Minibinder design against an Aliidongia toluene tolerance protein

The starting design is an 83-residue helical minibinder that lays its third and fourth helices against a toluene tolerance protein from Aliidongia. All structures and effects on binding described here are computed predictions, not laboratory measurements.

Target sequence: MAYPKLRAASAALTLLLAGFQTVGFAQAVPAPQPVAPQAAQQPTASGPASAVIDRFDTTLLSVMKRAEQLGYEGRAKELGPAIDQAFNIPLMTRIVVGAPWTEWSEDQRNQIIDAFGKFVVATYARRFDGYGGEGFANDGERPASSGGTLVTTRLTRPKDPAVTLTYLMRDSDHGPQIVDVFLTGSISELATRRSEFSAVLQQGGYQALLTALEKKTSAQANGAGDAE

Starting binder sequence: MSKQKEAFEKFKKLLEKPLTKETIDELEEALDAVPDDDLPADFEMYVIYAGIALDYKDSDNPEFYDEIVADAKKILEKFEEEL

In silico complex, binder last:
């Protein structure tokens, strides 16, 4: 509880997940600047994208409040469907892999998508292992520059400054889904993961990435997710 | 020239422009002008990539913007080889 070992993931995801720890989160996030006055922005009314985020945050809070009862496996079991619904895992995986994707077979692509989705689930299940009075405030949605939607929320914490979470949402066959998460409004999870995976892909291609994802997922299940 | 080939040539020209909201609108318009049956799935990915790249252009992630643009170009190169 007071010893988050989860600092070795991507900077954006690690900072985001470390921020969800009930104790010590403030040290895993750069000293937060006071949030610029949000009143200067033109928030839009709630919409389908905000609803997706609210539903995901509701599930996440429920898992946090029952975290000891559920244990890691119970948390992962509940988070799996929630993440599959809220996150566009196939698109995120494609973006994280980049150019090597075009050279892979459909089976190879599907295996990496599955492995990445499991890794995301494992990361959330490891990180959200307790409740210390956290909450989510949804600050609304606005158009992204490209025609997607940005949803901004704040993870509130009783003794620490709130953490701003901005979700890049794009429409899919399943409604709006998360394509990226910006911690503190600026640190892209996809960019961080792509940098990490690019190094693995350069060293050993498809098989090295698959093995690395499976190893990271297993490490999260064993409580060693950020200590690799 | 086929509708696919016309769309491809228009995409190539638009890639040489700075990515702006207007350029994304032109890319989407070019995509819409091609019947779904004639459009390779990779064109849709390119338009998505270009849109995502624009969202990152002014972020703290400038290398990611360049990487997304490079990916889009690889998609177009592969499509050209298949024509």
């Amino acid at each position: 509880m007071a010893y988050p070992k989860l600092r070795a993931a991507s900077a954006a995801l690690t900072l985001l997940l470390a921020g969800f720890q009930t104790v010590g989160f403030a040290q895993a996030v750069p000293a937060p600047q006071p949030v610029a006055p949000q009143a200067a922005q033109q928030p839009t009314a709630s919409g389908p994208a905000s609803a997706v985020i609210d539903r995901f945050d509701t599930t996440l809070l429920s898992v946090m409040k029952r975290a000891e009862q559920l244990g890691y496996e119970g948390r992962a079991k509940e988070l799996g469907p929630a993440i599959d619904q809220a996150f566009n895992i196939p698109l995120m995986t494609r973006i994280v892999v980049g150019a090597p994707w075009t050279e892979w077979s459909e089976d190879q692509r599907n295996q990496i998508i599955d492995a990445f989705g499991k890794f995301v689930v494992a990361t959330y299940a490891r990180r959200f292992d307790g409740y210390g009075g956290e909450g989510f405030a949804n600050d609304g949605e606005r158009p992204a520059s490209s025609g997607g939607t940005l949803v901004t929320t704040r993870l509130t914490r009783p003794k620490d400054p709130a953490v701003t979470l901005t979700y890049l949402m794009r429409d899919s066959d399943h409604g709006p889904q998360i394509v990226d998460v910006f911690l503190t409004g600026s640190i892209s999870e996809l960019a961080t993961r792509r940098s990490e995976f690019s190094a693995v892909l350069q060293q050993g291609g498809y098989q090295a990435l698959l093995t690395a994802l499976e190893k990271k997922t297993s490490a999260q299940a064993n409580g060693a997710g950020d200590a690799e | 020239m086929s509708k696919q080939k016309e769309a491809f040539e228009k995409f190539k020209k638009l890639l040489e422009k700075p990515l702006t909201k207007e350029t994304i609108d032109e890319l989407e318009e070019a995509l819409d002008a091609v019947p779904d049956d004639d459009l390779p799935a990779d064109f849709e990915m390119y338009v998505i990539y270009a849109g995502i790249a624009l969202d990152y252009k002014d972020s703290d992630n400038p290398e990611f913007y360049d990487e997304i643009v490079a990916d889009a170009k690889k998609i177009l190169e592969k499509f050209e080889e298949e024509l």

On binder helix 3, M45, I48 and Y49 cover a helical patch formed by target L91, R94 and I95. Further along, D55 hydrogen bonds to the target loop at S145 and S146, and Y56 to target D180. On helix 4, F64 sits among target I95, L190, A191 and R194, while E67 and D71 form salt bridges with that arginine. Each round applies replacements to the template, the best binder so far.

Round 1. A41E/F79H is predicted to bind far better and becomes the template. Neither position holds a lasting contact with the target, before or after. Elsewhere, binder D55 settles against target S146, G51 loses its backbone hydrogen bond to that serine, and Y49 leaves target I95. These shifts do not explain so large a gain.

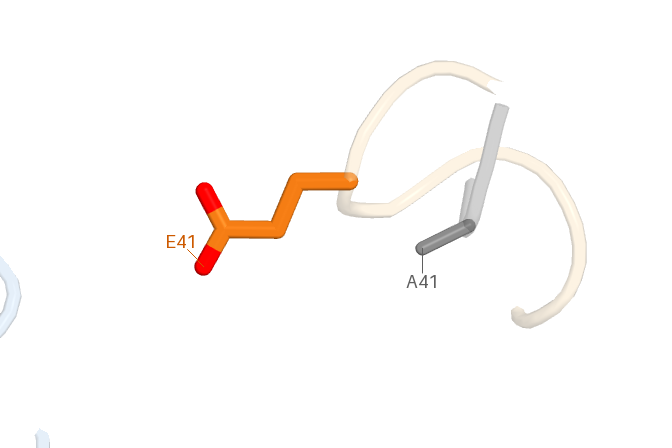
A41E, with the old side chain gray and the new one orange; target residues, otherwise blue, are too distant to appear. Throughout, dashed lines are the polar contacts of just the one model drawn; the text goes by what most predictions agree on, which may be fewer bonds.

Round 2. F64I/K74L ranks lower and is dropped. Isoleucine retains target L190 and A191 but misses I95 and R194, which the ring reached, and L74 only grazes target A99, where the lysine rested. Thinner packing at either site may contribute.

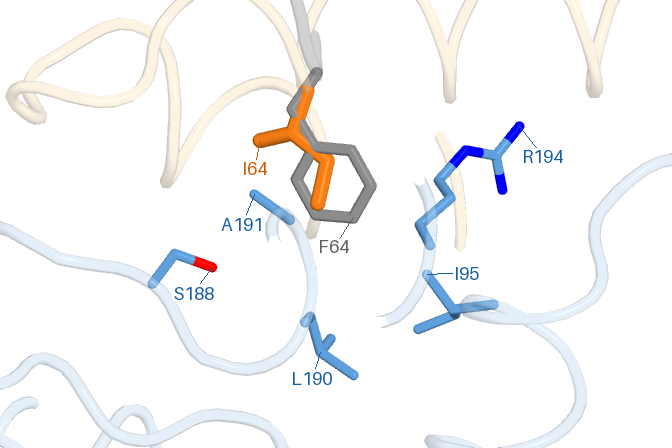
F64I beside target I95, L190, A191 and R194.

Round 3. D58E/K78Q is predicted to be deleterious, so the template stays. Position 58 has no stable partner in either form. Q78 hydrogen bonds to target T102 and removes a positive charge near target R109, which looks helpful. However, binder I52 loses its packing against target L91, I95 and R170, possibly the greater cost.

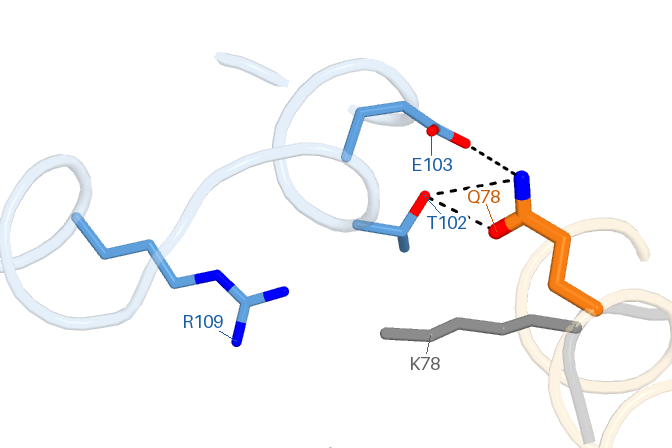
K78Q with target T102, E103 and R109.

Round 4. D42K/Y49L is predicted to stabilize the complex, and both replacements enter the template. Leucine packs against target I95, which the tyrosine had only brushed, and binder M45 gains contact with target L91. K42 gives up the aspartate's salt bridges to target R94 and R109, while binder K78 gains one with target E103. A closer hydrophobic fit may outweigh the lost pairs, though the two replacements are not tested separately.

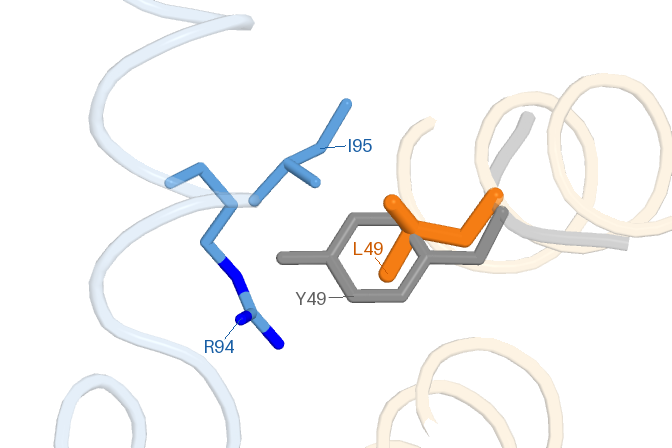
Y49L next to target R94 and I95.

Round 5. L54K/E63Q ranks far lower and is discarded. The variant cannot be placed reliably on the target. In the template, L54 lies against target S145 and S146, whereas E63 has no regular partner, so a poorly accommodated charge at 54 is one possible cause.

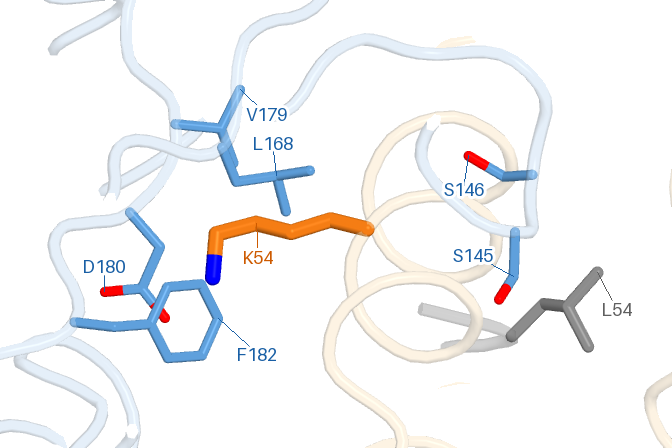
L54K, overlaid on the template's pose, near target S145, S146, L168 and D180.

Round 6. M45Q/S59I/I75V is inferior by the score and is not kept. Q45 hydrogen bonds to target R94 but abandons L91, V75 mostly withdraws from R94, and I59 finds target L150 and F182. Binder I48 and L49 also come away from target L91 and I95, suggesting that the new contacts do not make up for loosening this hydrophobic patch.

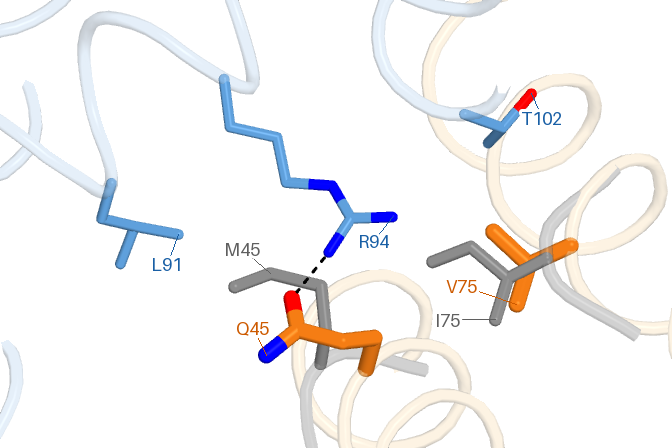
M45Q and I75V with target L91, R94 and T102.

Round 7. With L49A/Y56F, the design is predicted to bind far worse, and the template stands. No dependable pose emerges. Alanine probably falls short of target I95, and phenylalanine lacks the hydroxyl for a hydrogen bond to target D180. Either loss could matter.

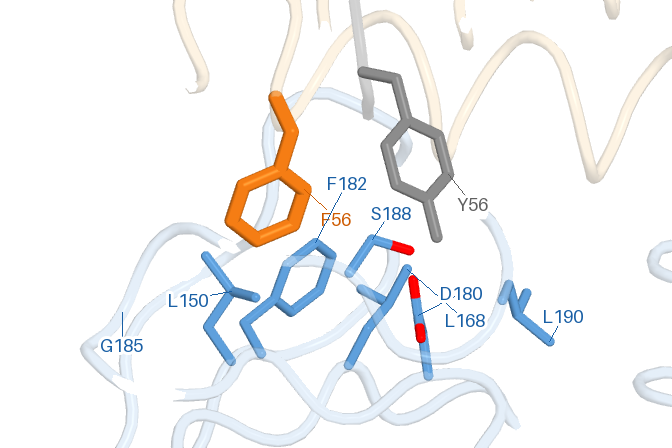
Y56F among target L168, D180 and F182.

Round 8. L49I/E63Q/F64I is predicted to be strongly deleterious and is set aside. I49 still meets target I95, Q63 remains without a steady partner, and I64 keeps target L190, A191 and R194 but loses I95. The binder shifts, separating M45 from target L91 and breaking the bond from D71 to the target A99 backbone. Isoleucine, branched close to the backbone, may fit these helical sites awkwardly.

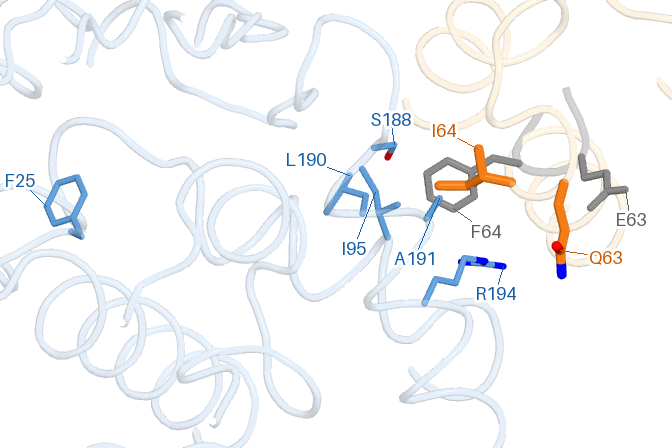
F64I and E63Q near target I95, L190, A191 and R194.

Round 9. E67R/K74R ranks far below the template, which is retained. The variant's placement is uncertain. R67 would put a positive charge where glutamate paired with target R194, making repulsion plausible, and R74 may disturb the lysine's former seat on target A99 and T102.

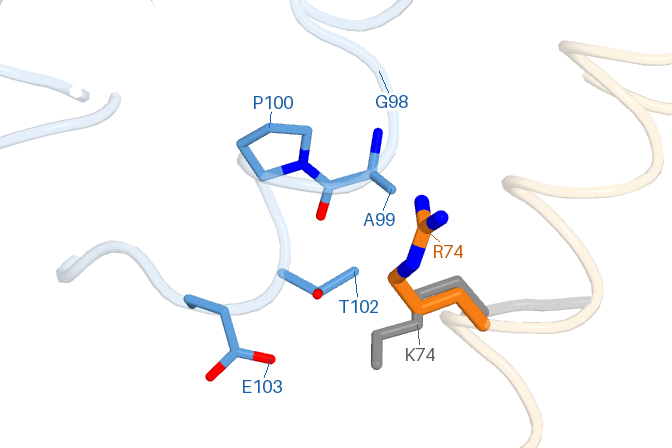
K74R, superimposed on the template's pose, beside target A99, T102 and E103.

Round 10. F64Q/E67L/I75P is predicted to destabilize the complex and is dropped. Of the ring's partners, polar Q64 keeps only target A191, and L67 cannot form the salt bridge to target R194. P75 touches target T102 instead of R94 and may strain helix 4. Binder M45 also loses target L91 and R94, leaving several possible causes.

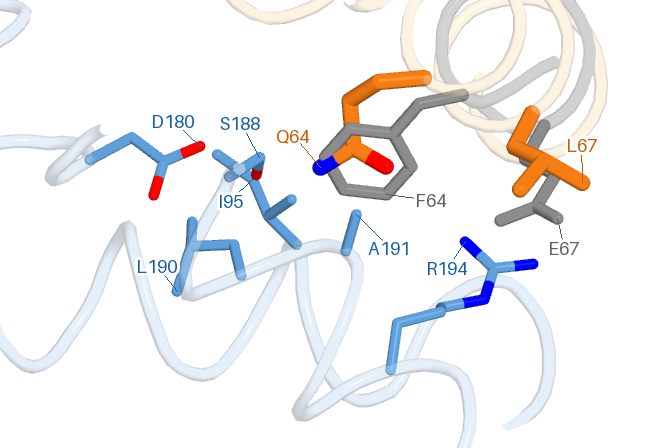
Q64 and L67 from F64Q/E67L, with target I95, L190, A191 and R194.

Round 11. L54V/F64L/E67P is superior by the score and becomes the template. The replaced positions themselves lose contacts: V54 keeps target S146, L64 keeps target L190 and A191, and P67 forfeits the salt bridge to target R194. Meanwhile, binder D55 gives up a hydrogen bond to target S146 but gains A144 and the G148 backbone, and Y56 reaches target L168. Helix 3 may be better seated, although similar D55 gains did not rescue rounds 6 and 10.

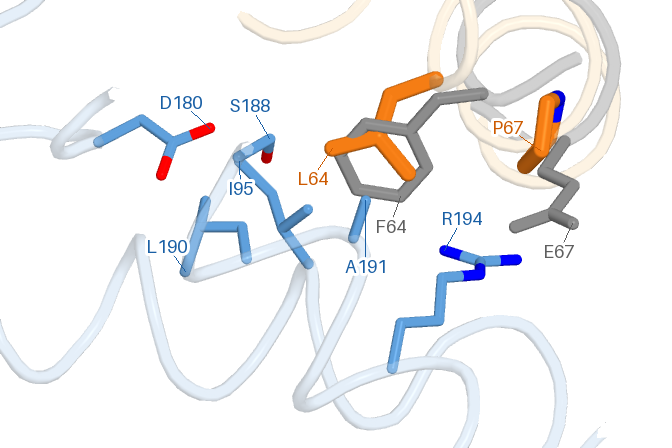
F64L and E67P facing target I95, L190, A191 and R194.

Round 12. D55K/Y56R is predicted to bind far worse and is not adopted. There is no trustworthy pose to inspect. In the template, D55 bonds to the backbone of target S145, S146 and G148 and pairs with R170, while Y56 bonds to target D180 and lies against L168 and F182. Lysine cannot mimic that carboxylate, and arginine probably substitutes poorly for the ring.

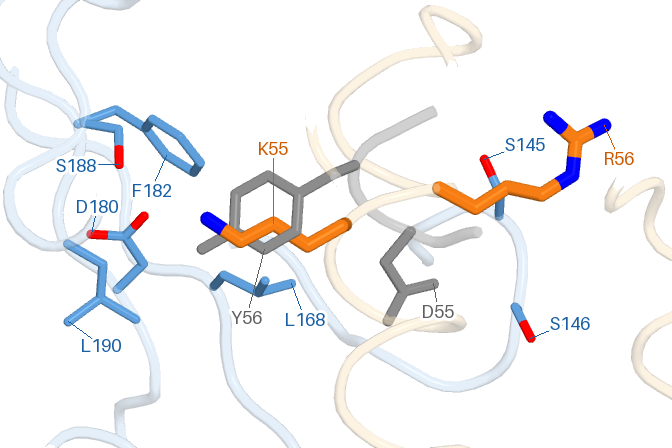
D55K and Y56R, laid onto the template's pose, with target S145, S146, D180 and F182.

Round 13. I52Q/N61S/K74L ranks far lower, leaving the template unchanged. Again the binding mode is unresolved. Glutamine would bring a polar group to where I52 meets target L91, I95 and R170. Serine may not reach the target S186 backbone as N61 does, and L74 may loosen contact with target A99, as in round 2.

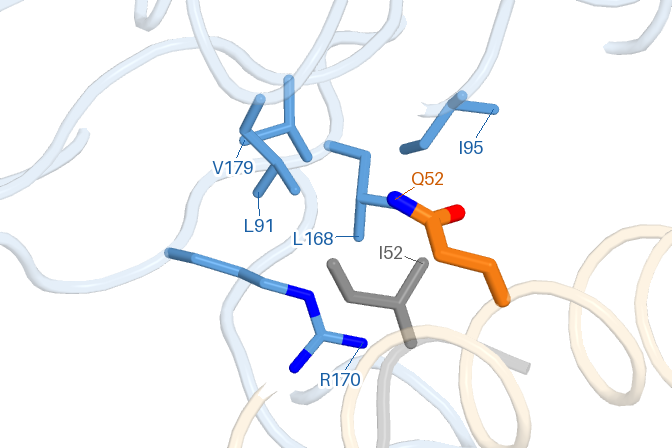
I52Q amid target L91, I95 and R170.

Round 14. L49F/D55N/D71E is predicted to destabilize the complex greatly and is discarded. F49 spreads from target I95 onto L91 and R94. Neutral N55, however, loses the salt bridge to target R170 and the bonds to the S146 and G148 backbone. The longer E71 loses its links to target R194 and the A99 backbone. Added packing, including some from binder helix 2, apparently cannot offset these polar losses.

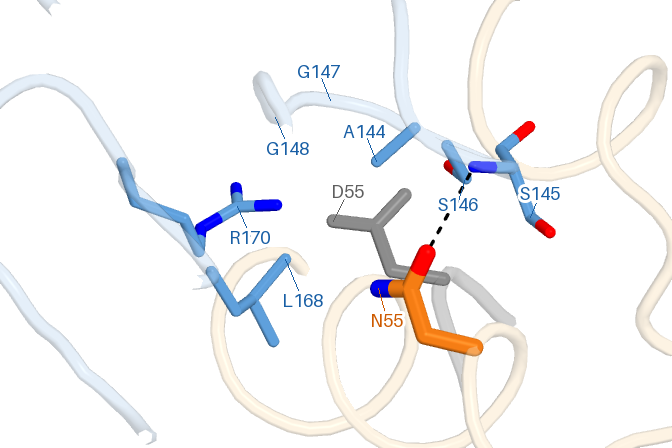
D55N at target loop residues A144 to G148, with L168 and R170.

Round 15. K21M/I24H/K78N is predicted to bind worse, so the template holds. Helix 2 previously just skimmed the target loop; now M21 rests on target S145 and H24 hydrogen bonds to S146. N78 loses the lysine's salt bridge to target E103, which may cost more than those contacts supply.

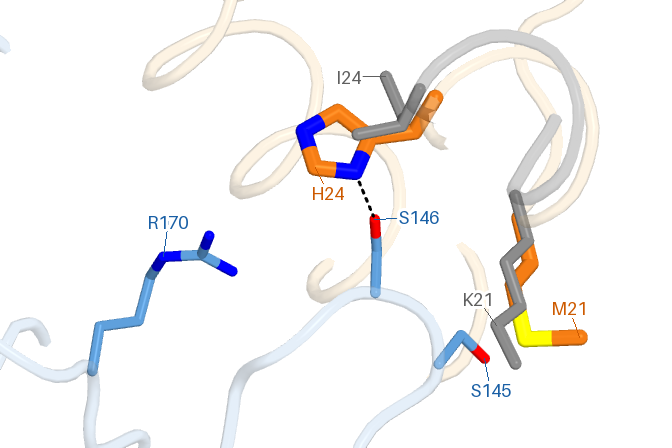
I24H and K21M near target S145, S146 and R170.

Round 16. L64F/P67Q is far inferior by the score and is not carried forward. F64 recovers target I95 and R194, and Q67 also leans on R194. Yet binder D55 loses target A144 and G148, and D58 loses its hydrogen bond to target S145. This partial reversal of round 11 suggests that positions 64 and 67 together influence how helix 3 meets the loop.

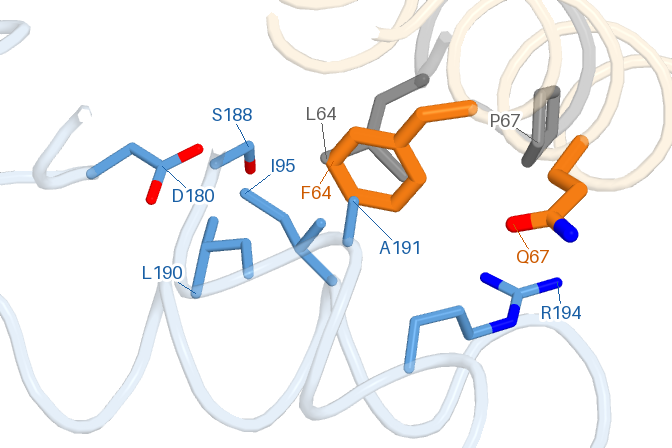
L64F and P67Q alongside target I95, L190, A191 and R194.

The best design overall is the round 11 template, carrying A41E/D42K/Y49L/L54V/F64L/E67P/F79H. It is predicted to bind far better than the start, with a confidently modelled interface.

Final binder sequence: MSKQKEAFEKFKKLLEKPLTKETIDELEEALDAVPDDDLPEKFEMYVILAGIAVDYKDSDNPELYDPIVADAKKILEKHEEEL

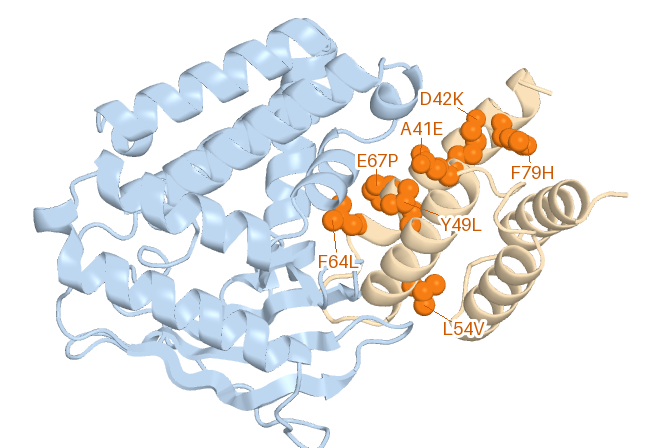
The final complex, with the target pale blue, the binder pale orange and side chains that differ from the start as orange spheres.

For this target, the predictions favor hydrophobic binder side chains at 45, 48, 49 and 52 over target L91 and I95. They favor aspartate at 55 for the target loop backbone and R170, and tyrosine at 56 for target L168, D180 and F182. Binder N61 holds the target S186 backbone. On helix 4, the preferred arrangement has L64, accompanied by P67, against target L190 and A191, D71 linking target A99 and R194, and lysines at 74 and 78 meeting target A99 and E103.

The predictions disfavor designs with positive charges at binder 54 to 56 or 67, glutamine at 45, 52 or 64, isoleucine at 64, or neutral amides at 55 or 78. Because the replacements came in groups, these individual preferences remain inferences. Extra contacts at one site often accompany a lower rank when helix 3 loses its hold on the target's hydrophobic patch or serine-rich loop.